A glycine, the middle one of three in a row, marks this site on ubiquitin-related modifier 1 homolog from Euphyllophyta. With no side chain, it leaves its backbone open to the binder, an antibody Fv. Every structure and outcome here is a computational prediction, and none comes from an assay.

Target sequence: MQLTLEFGGGLELLCDSVKSHNINVDPQDGEKQLTMKNLLSWVRTNVIKERPEMFMKGDSVRPGVLVLVNDTDWELSGQLETVLEEKDNVVFISTLHGG

Starting design: VH: EVQLVESGGGLVQPGGSLRLSCAASGFFFRFYVMNWVRQAPGKGLEWVGEIKNKIAGGTTHYAESVKGRFTISRDDSKNSLYLQMNSLKTEDTAVYYCAREIVIPLPDDSGQRIFDPWGQGTTVTVSS VL: DIVMTQTPLSLSVTPGQPASISCKSSQSLVDEGGGRNLNWVLQKPGQSPQRLIYEVSNRASGVPDRFSGSGSGTDFTLKISRVEAEDVGVYYCMQTKGLITFGQGTKLEIK

This is the structural model for those sequences.
């Protein structure tokens, strides 16, 4: 499955300042669909070059990271359960959470 | 490439109004907090105000020196930031910069706000 | 508002010699998450400001390692180990804990 990842707000510093990544990720063995949870695990291992704790907390993004799927907040598509499709654009943006 | 270009500066009389624009390109403008900073001739930098992105509430905050006279707005569909300046005073004479705020990841699980990039500035002169 | 006080306001340095700039804040810049909300910004002659140091001691991309920052909750220092001609300009400390404020600036010149 071909996806585009974009990092902004400062998160790109965790992956050598590369803001946009064209990636190929397949569903896990026995799964028919790729979920955001699966993608985050893959991104942590294969895209994040340093300090993965600045991107993720547990199985999800840390507070203060905005996640968009095709310009729509992932909260509207089920957060970790969001099903990803071919050519989806996924954006991760660092913000201040809570102040 | 990430760019910010200010425009709309000029000469205006005390008590007048002026609207500055900042055109953004090369990034997802709608997801960033934006700031205005000014510099009076021969003086240091002075923060003017900020506007949050829509997801963070779209709220504005201002330096006390401009509060009630200046209004920051944004149009995410046009990748544009605005500064409406009313009741201008001679002390408002300055170069006005727009700046994109980013949050740098830090080792202690906190974010550090910095301005990157800054625009080239546009000059406002308030004079009789 | 948090007041930022820089010293000196002007500095003239022989090329190859070190330089040191002090910045003091009216209150601690350490937030509840442990972040140290102090940055340094450089404005070279005729240019827009540019980031230099973030969170006290981290150099921005492209900043030479002769620049270093240090400090505590209210007292911060920017050092240049060997000043070069390209280092001329005005250096500002900037706090981001509250509504953003800058120090008065320190003009660095080569003598």
């Amino acid at each position: 499955m071909q996806l585009t990842l974009e990092f902004g707000g400062g998160l790109e510093l965790l992956c050598d300042s590369v803001k946009s990544h064209n990636i190929n990720v397949d569903p896990q063995d026995g799964e028919k669909q790729l979920t955001m949870k699966n993608l985050l695990s893959w991104v942590r291992t294969n895209v994040i070059k340093e300090r993965p704790e600045m991107f993720m907390k547990g199985d999800s993004v840390r507070p203060g990271v905005l996640v968009l799927v095709n310009d729509t907040d992932w909260e509207l598509s089920g957060q970790l359960e969001t099903v990803l499709e071919e050519k989806d654009n996924v954006v991760f943006i660092s913000t201040l959470h809570g102040g | 490439e990430v760019q910010l270009v200010e425009s709309g500066g000029g000469l205006v009389q005390p008590g007048g109004s002026l609207r500055l624009s900042c055109a953004a390109s090369g990034f997802f403008f709608r997801f960033y907090v934006m700031n205005w900073v000014r510099q009076a001739p021969g003086k240091g930098l002075e923060w003017v105000g900020e506007i949050k992105n829509k997801i963070a509430g779209g709220t504005t905050h201002y330096a006390e020196s401009v509060k009630g006279r200046f209004t920051i707005s944004r149009d995410d569909s046009k990748n544009s930031l605005y500064l409406q300046m009313n009741s201008l005073k001679t002390e408002d004479t300055a170069v006005y910069y727009c700046a994109r705020e980013i949050v740098i990841p830090l080792p202690d699980d906190s974010g550090q706000r910095i301005f990157d990039p800054w625009g080239q500035g546009t000059t406002v002169t308030v004079s009789s | 508002d948090i007041v930022m006080t820089q010293t000196p306001l002007s500095l003239s340095v022989t090329p190859g010699q070190p330089a040191s700039i002090s910045c003091k804040s009216s209150q601690s810049l350490v937030d509840e998450g442990g972040g140290r909300n102090l940055n340094w910004v450089l404005q070279k002659p005729g240019q827009s400001p540019q980031r230099l140091i973030y969170e006290v001691s981290n150099r921005a991309s492209g900043v030479p390692d002769r620049f270093s920052g240090s400090g505590s909750g209210t007292d911060f220092t920017l050092k240049i180990s060997r000043v070069e001609a390209e280092d001329v300009g005005v250096y500002y400390c900037m706090q981001t804990k509250g509504l953003i404020t800058f120090g008065q600036g320190t003009k660095l010149e080569i003598k």

Numbering runs sequentially along each chain and follows no antibody scheme. Binder residues carry the label VH or VL, and unlabelled residues, such as that central Gly9, belong to the target. Each step makes substitutions in the incumbent, the best design so far.

## Step 1: VH 31 and 105

Q: What happens when VH F31A in CDR-H1 is combined with VH P105W in CDR-H3?

A: Predicted affinity falls sharply, and the starting design stays. In that design, VH Phe31 lies against the strand residues Leu68 and Ile93, and VH Pro105 against the helical Leu11 and Met54. The variant cannot be placed reliably on the target. Lost hydrophobic contact or crowding by tryptophan could be responsible, but the substitutions are not tested separately.

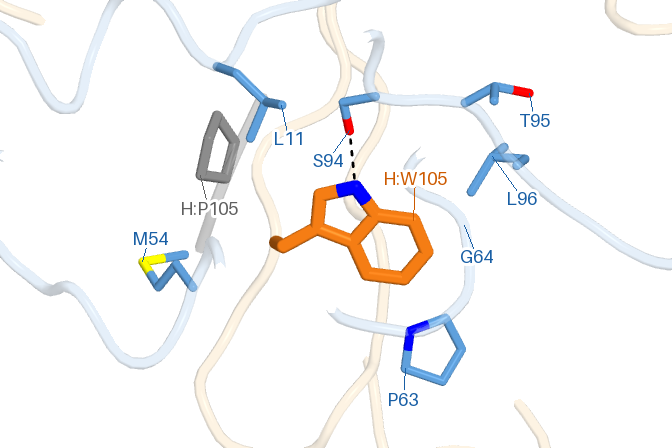
VH P105W is shown near target Leu11, Met54 and Pro63, with the old side chain gray, the new one orange and target residues blue. These views use one predicted model apiece and draw its polar contacts as dashes; some don't hold up in repeat predictions, and the text doesn't count them.

## Step 2: VH 55 and 111

Q: How does the design fare with VH I55Y in CDR-H2 and VH G111Q in CDR-H3?

A: It is a better predicted binder and becomes the incumbent. VH Ile55 rests on Leu66, whereas the tyrosine covers Leu68 and Ile93. VH Gly111 only grazes Leu96, but glutamine lies along Leu96 and His97 and hydrogen-bonds to the backbone of Thr95 and His97. Either longer side chain may help by reaching more of the target.

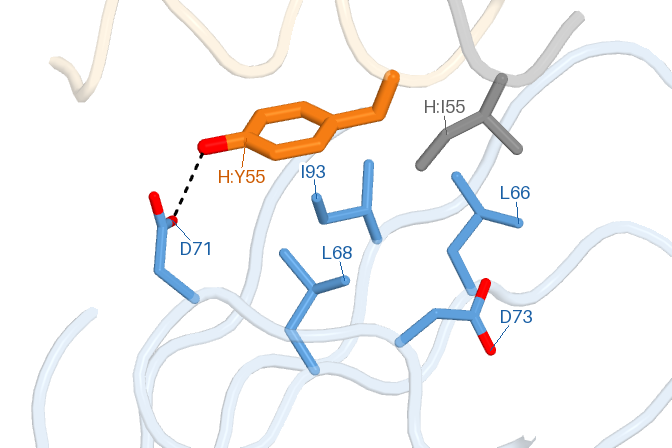
VH I55Y is shown with target Leu66, Leu68, Asp71 and Ile93.

## Step 3: VH 55

Q: What does VH Y55N do on its own?

A: The modelled interaction gets much weaker, so tyrosine stays. Its contact with Leu68 and Ile93 gives way to a faint touch on Leu66, and the salt bridge from VH Arg30 to Glu6 also disappears. A short, polar amide seems a poor match for these hydrophobic strands.

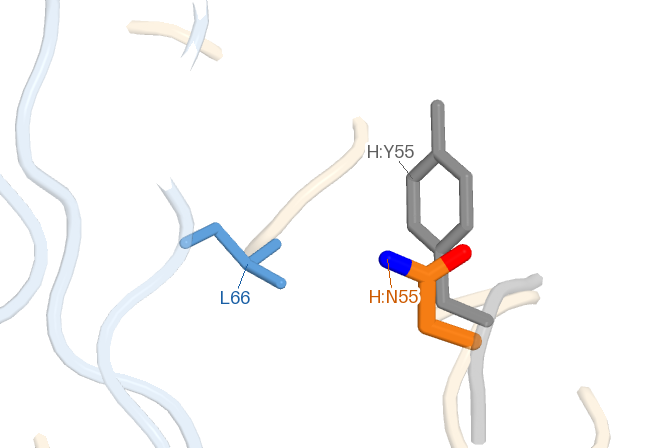
VH Y55N appears beside target Leu66, with the old binder laid onto the new pose.

## Step 4: VH 28 and 31

Q: What follows from pairing VH F28Y with VH F31V in CDR-H1?

A: The result is a far poorer predicted binder and is dropped. In the incumbent, VH Phe28 contacts Glu6, Lys19 and Ser20, while VH Phe31 covers Gly8, Val91 and Ile93. No dependable pose emerges for the variant. Valine may be too short to replace the ring, though the added hydroxyl at VH 28 could also matter.

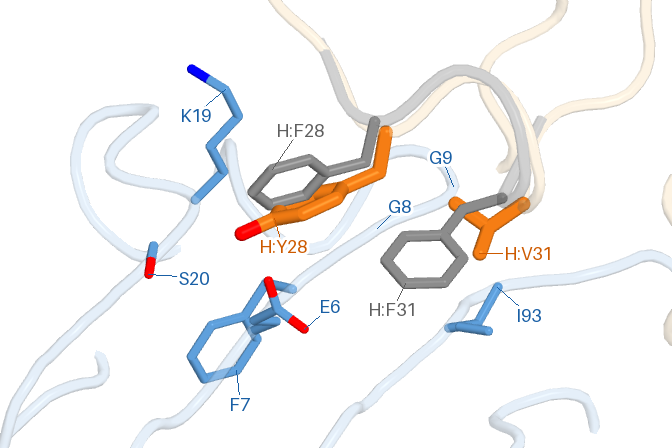
VH F28Y and F31V are overlaid on the earlier design's pose near target Glu6, Gly8, Lys19, Ser20 and Ile93.

## Step 5: VH 55

Q: How does the smaller, hydrophobic side chain of VH Y55V compare?

A: Predicted affinity falls steeply, and the incumbent stands. Where tyrosine meets Leu68 and Ile93, valine finds no lasting contact. Taken with the asparagine result, this suggests that the position needs reach and that hydrophobicity alone is insufficient.

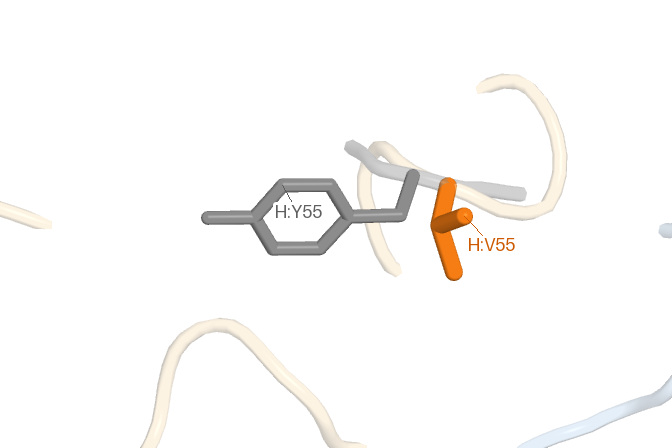
VH Y55V is shown with the old binder laid onto the new pose and no target residue close enough to draw.

## Step 6: VH 56

Q: What is the effect of VH A56L, next along CDR-H2?

A: The modelled interaction gets stronger, and leucine is carried forward. Alanine just brushes Thr95, while leucine settles against Leu66, Thr95 and Gly99, probably filling space between a strand and the target's tail. Nearby, VH Lys54 gains a salt bridge to Asp71, and VH Tyr55 now leans on the same residue, although some CDR-H3 contacts are lost.

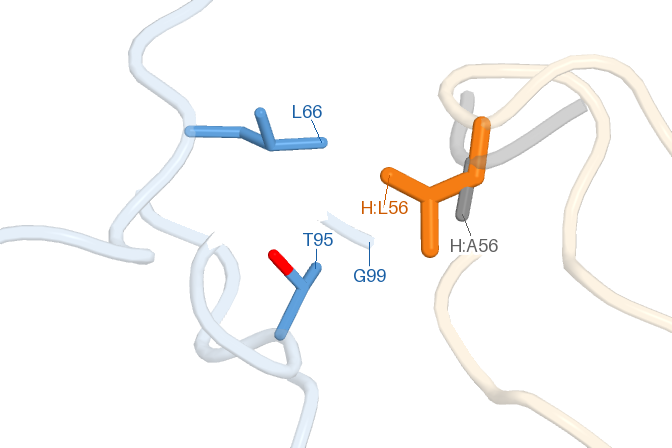
VH A56L is shown with target Leu66, Thr95 and Gly99.

## Step 7: VH 52 and 55

Q: What comes of making VH K52Y and VH Y55I together in CDR-H2?

A: The pair is expected to reduce affinity and is not kept. The new VH Tyr52 sits against Leu96, which lysine hardly reaches. However, VH Ile55 only skims Leu66, Leu68 and Ile93, giving up tyrosine's close packing and its hydrogen bond to Asp71. The VH Lys54 salt bridge goes too. These losses plausibly outweigh the new contact.

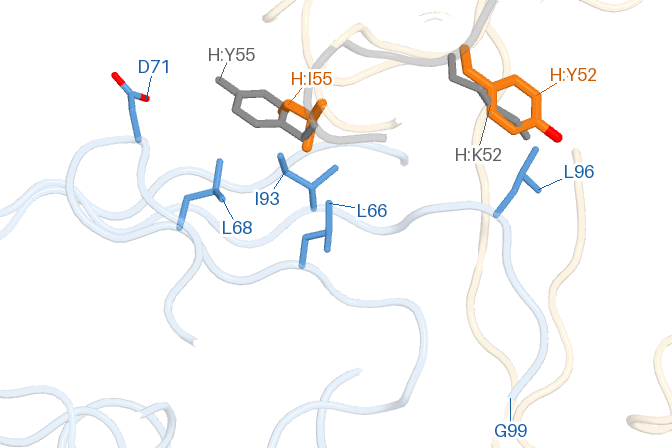
VH K52Y and Y55I appear with target Leu66, Leu68, Asp71, Ile93 and Leu96.

## Step 8: VH 31 and 55

Q: How does the incumbent respond to VH F31H with VH Y55V?

A: Predicted affinity falls, so neither is adopted. Histidine keeps phenylalanine's contacts with Gly8, Val91 and Ile93, and hydrogen-bonds to Glu6 instead of packing against it. Valine reaches Leu66 and Leu68 in this background, but lacks tyrosine's hold on Ile93 and Asp71, and the VH Lys54 salt bridge breaks. The contacts suggest valine as the larger cost without clearing histidine.

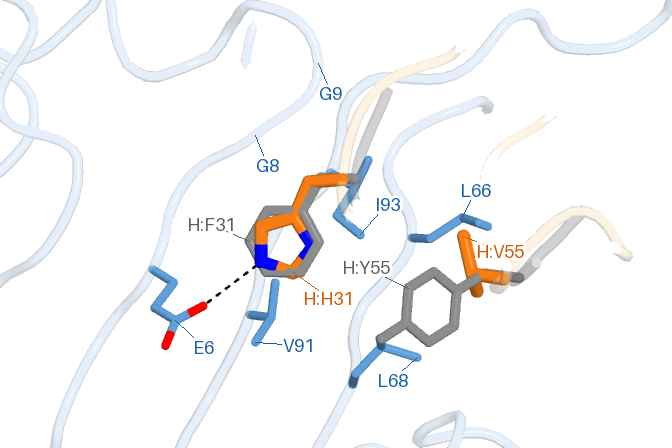
VH F31H and Y55V are shown with target Glu6, Gly8, Leu66, Leu68, Val91 and Ile93.

## Step 9: VH 32

Q: What does VH Y32L do in CDR-H1?

A: It gives a much poorer predicted binder and is discarded. VH Tyr32 lies over Gly8 and Gly9 and hydrogen-bonds to the Gly9 backbone and to Glu12. The leucine variant has no trustworthy placement, so its contacts are unknown. A branched aliphatic group presumably cannot replace a flat ring and hydroxyl against exposed backbone.

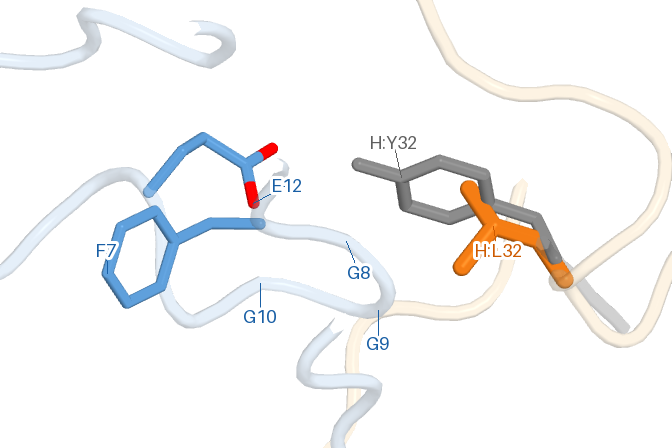
VH Y32L is overlaid on the earlier design's pose beside target Gly8, Gly9, Gly10 and Glu12.

## Step 10: VH 32

Q: And what about VH Y32S, which offers a hydroxyl on a short side chain?

A: The modelled interaction gets weaker, and tyrosine remains. Serine makes no persistent contact in place of those with Gly8, Gly9 and Glu12, probably because its hydroxyl falls short. The drop is milder than with leucine, a difference the contacts do not explain.

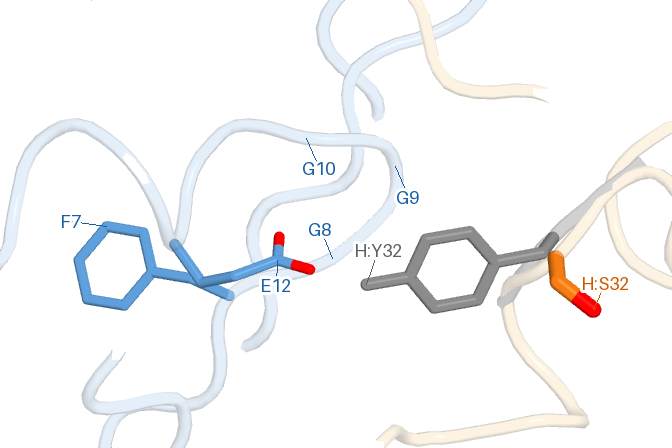
VH Y32S is shown with target Gly8, Gly9, Gly10 and Glu12.

## Step 11: VH 102 and VL 58

Q: What results from VH I102L in CDR-H3 plus VL N58I in CDR-L2?

A: Predicted affinity rises, and both join the incumbent. VH Ile102 touches Gly9 and Gly10, leucine touches only Gly10, and neither residue at VL 58 engages the target steadily, so the local contacts do not explain the gain. A shift in the loops may contribute, since the backbones of VH Gly26 and VH Asp109 gain hydrogen bonds to Lys19 and Arg62 respectively, and VH Pro107 meets Met54.

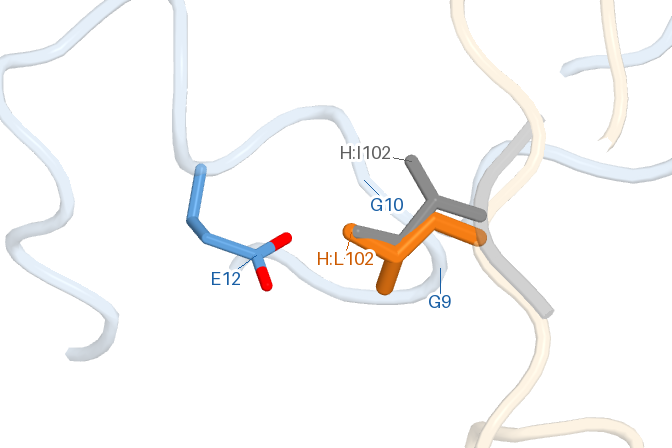
VH I102L appears with target Gly9, Gly10 and Glu12.

## Step 12: VH 31 and 106

Q: How does VH F31H fare alongside VH L106M in CDR-H3?

A: This is a poorer predicted binder, and the incumbent holds. Histidine retains phenylalanine's contact with Val91 and Ile93, touches Gly8 and hydrogen-bonds to Glu6. The backbone of VH Leu106 bonds to Arg62, whereas methionine merely grazes Met54. VH Asp109 and VH Ser110 also lose backbone bonds to Arg62, though the aspartate gains a salt bridge to it. Disturbing this network may be the cost, but neither substitution is isolated.

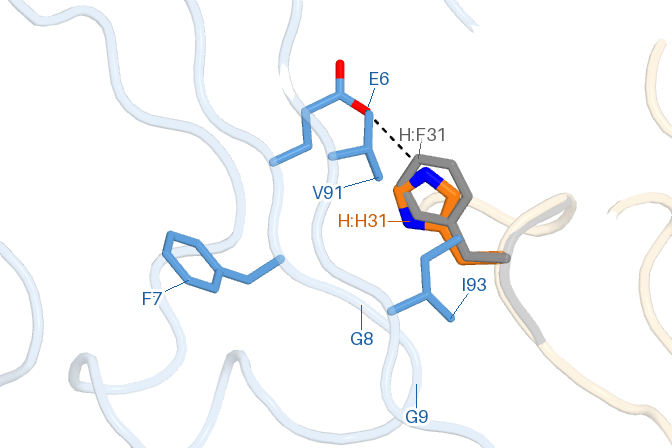
VH F31H is shown with target Glu6, Gly8, Val91 and Ile93.

## Step 13: VH 31 and 55

Q: What do VH F31H and VH Y55V do in the present incumbent?

A: They are again expected to reduce affinity and are left out. Histidine stays on Val91 and Ile93 and adds its bond to Glu6. Valine contacts Leu66 and Leu68, but tyrosine's links to Ile93 and Asp71 vanish, along with the VH Lys54 salt bridge. The new hydrogen bond apparently cannot compensate.

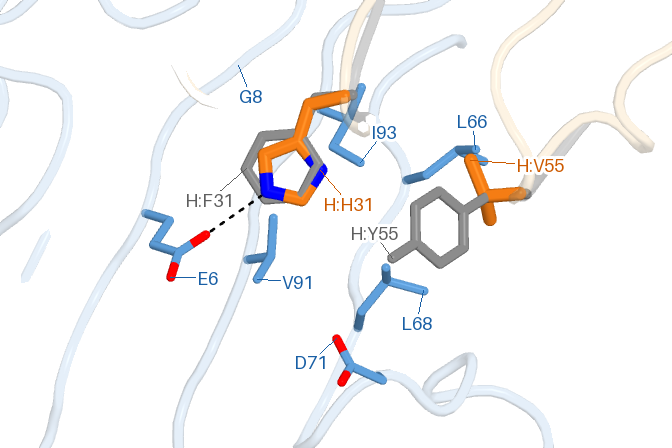
VH F31H and Y55V appear with target Glu6, Leu66, Leu68, Asp71, Val91 and Ile93.

## Step 14: VL 32 and 33

Q: What happens with VL E32S and VL G33H in CDR-L1?

A: The pair is expected to enhance affinity, and both are kept. VL 32 has no stable target contact as either glutamate or serine. VL Gly33 has none either, but histidine there rests against His97 in the target's tail. That contact is a plausible cause, although removing a negative charge may also play a part.

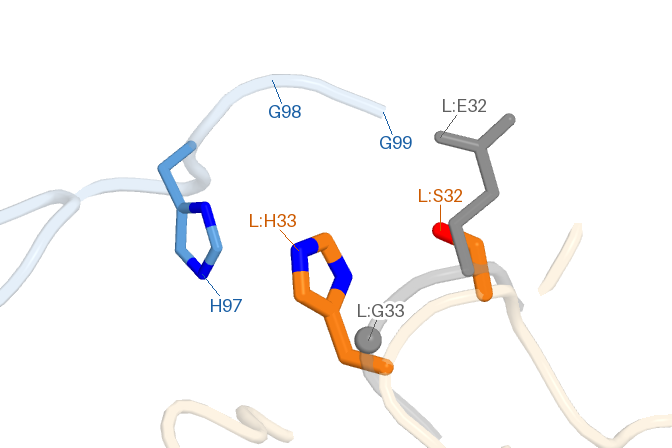
VL E32S and G33H are shown with target His97, Gly98 and Gly99.

## Step 15: VH 55 and 103

Q: What is the outcome of VH Y55Q in CDR-H2 with VH V103Q in CDR-H3?

A: The modelled interaction gets far weaker, and the incumbent is unchanged. There, VH Tyr55 engages Leu68, Asp71 and Ile93, while VH Val103 nestles against Ser94, Thr95 and Leu96 and bonds through its backbone to Gly9 and Ser94. The variant yields no convincing pose. Flexible, polar glutamine may fit poorly at either position.

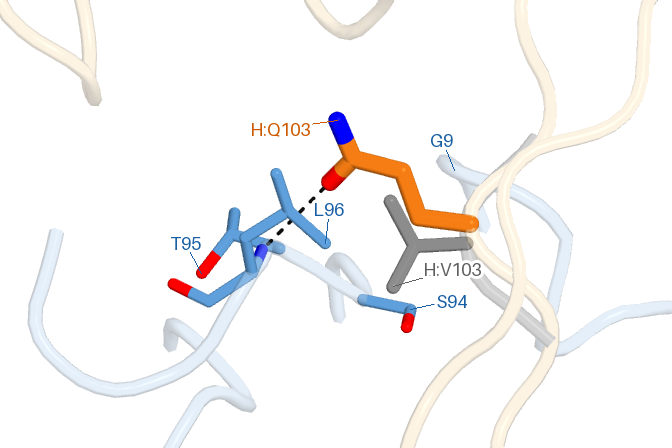
VH V103Q is shown with target Gly9, Ser94, Thr95 and Leu96.

## The resulting design

The best design comes from step 14 and is a far better predicted binder than the start, with a confidently modelled interface. It carries VH I55Y, A56L, I102L and G111Q, together with VL E32S, G33H and N58I.

Final design: VH: EVQLVESGGGLVQPGGSLRLSCAASGFFFRFYVMNWVRQAPGKGLEWVGEIKNKYLGGTTHYAESVKGRFTISRDDSKNSLYLQMNSLKTEDTAVYYCARELVIPLPDDSQQRIFDPWGQGTTVTVSS VL: DIVMTQTPLSLSVTPGQPASISCKSSQSLVDSHGGRNLNWVLQKPGQSPQRLIYEVSIRASGVPDRFSGSGSGTDFTLKISRVEAEDVGVYYCMQTKGLITFGQGTKLEIK

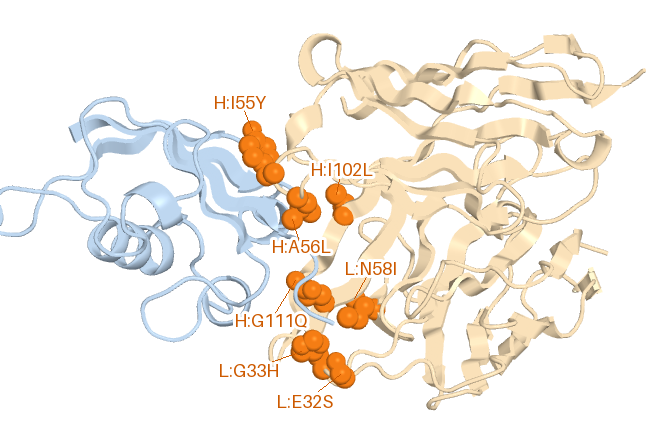
The whole final complex shows the target in pale blue and the binder in pale orange, with side chains that differ from the start as orange spheres.

## What this target wants

The predictions favor aromatic rings over the glycine run and the hydrophobic strands. Single substitutions give the clearest support to tyrosine at VH 32, facing Gly8, Gly9 and Glu12, and tyrosine at VH 55, spanning Leu68, Ile93 and Asp71. Each combines a broad ring with a hydrogen-bonding tip. Leucine is likewise favored over alanine at VH 56, beside Leu66 and Thr95.

Paired substitutions give less certain support to phenylalanine at VH 28 and 31, and to VH Gln111 and VL His33 along the target's tail. The favored designs also keep compact VH Val103 and VH Pro105, and the best has CDR-H3 backbone bonds to Gly9, Ser94 and Arg62. Its salt bridges link VH Arg30 to Glu6, VH Lys54 to Asp71 and VH Asp109 to Lys57.

The predictions argue against smaller, nonaromatic side chains at VH 32 and 55. They also caution against judging a design by one added hydrogen bond, since every variant with VH His31 gains a bond to Glu6 and is still a poorer predicted binder.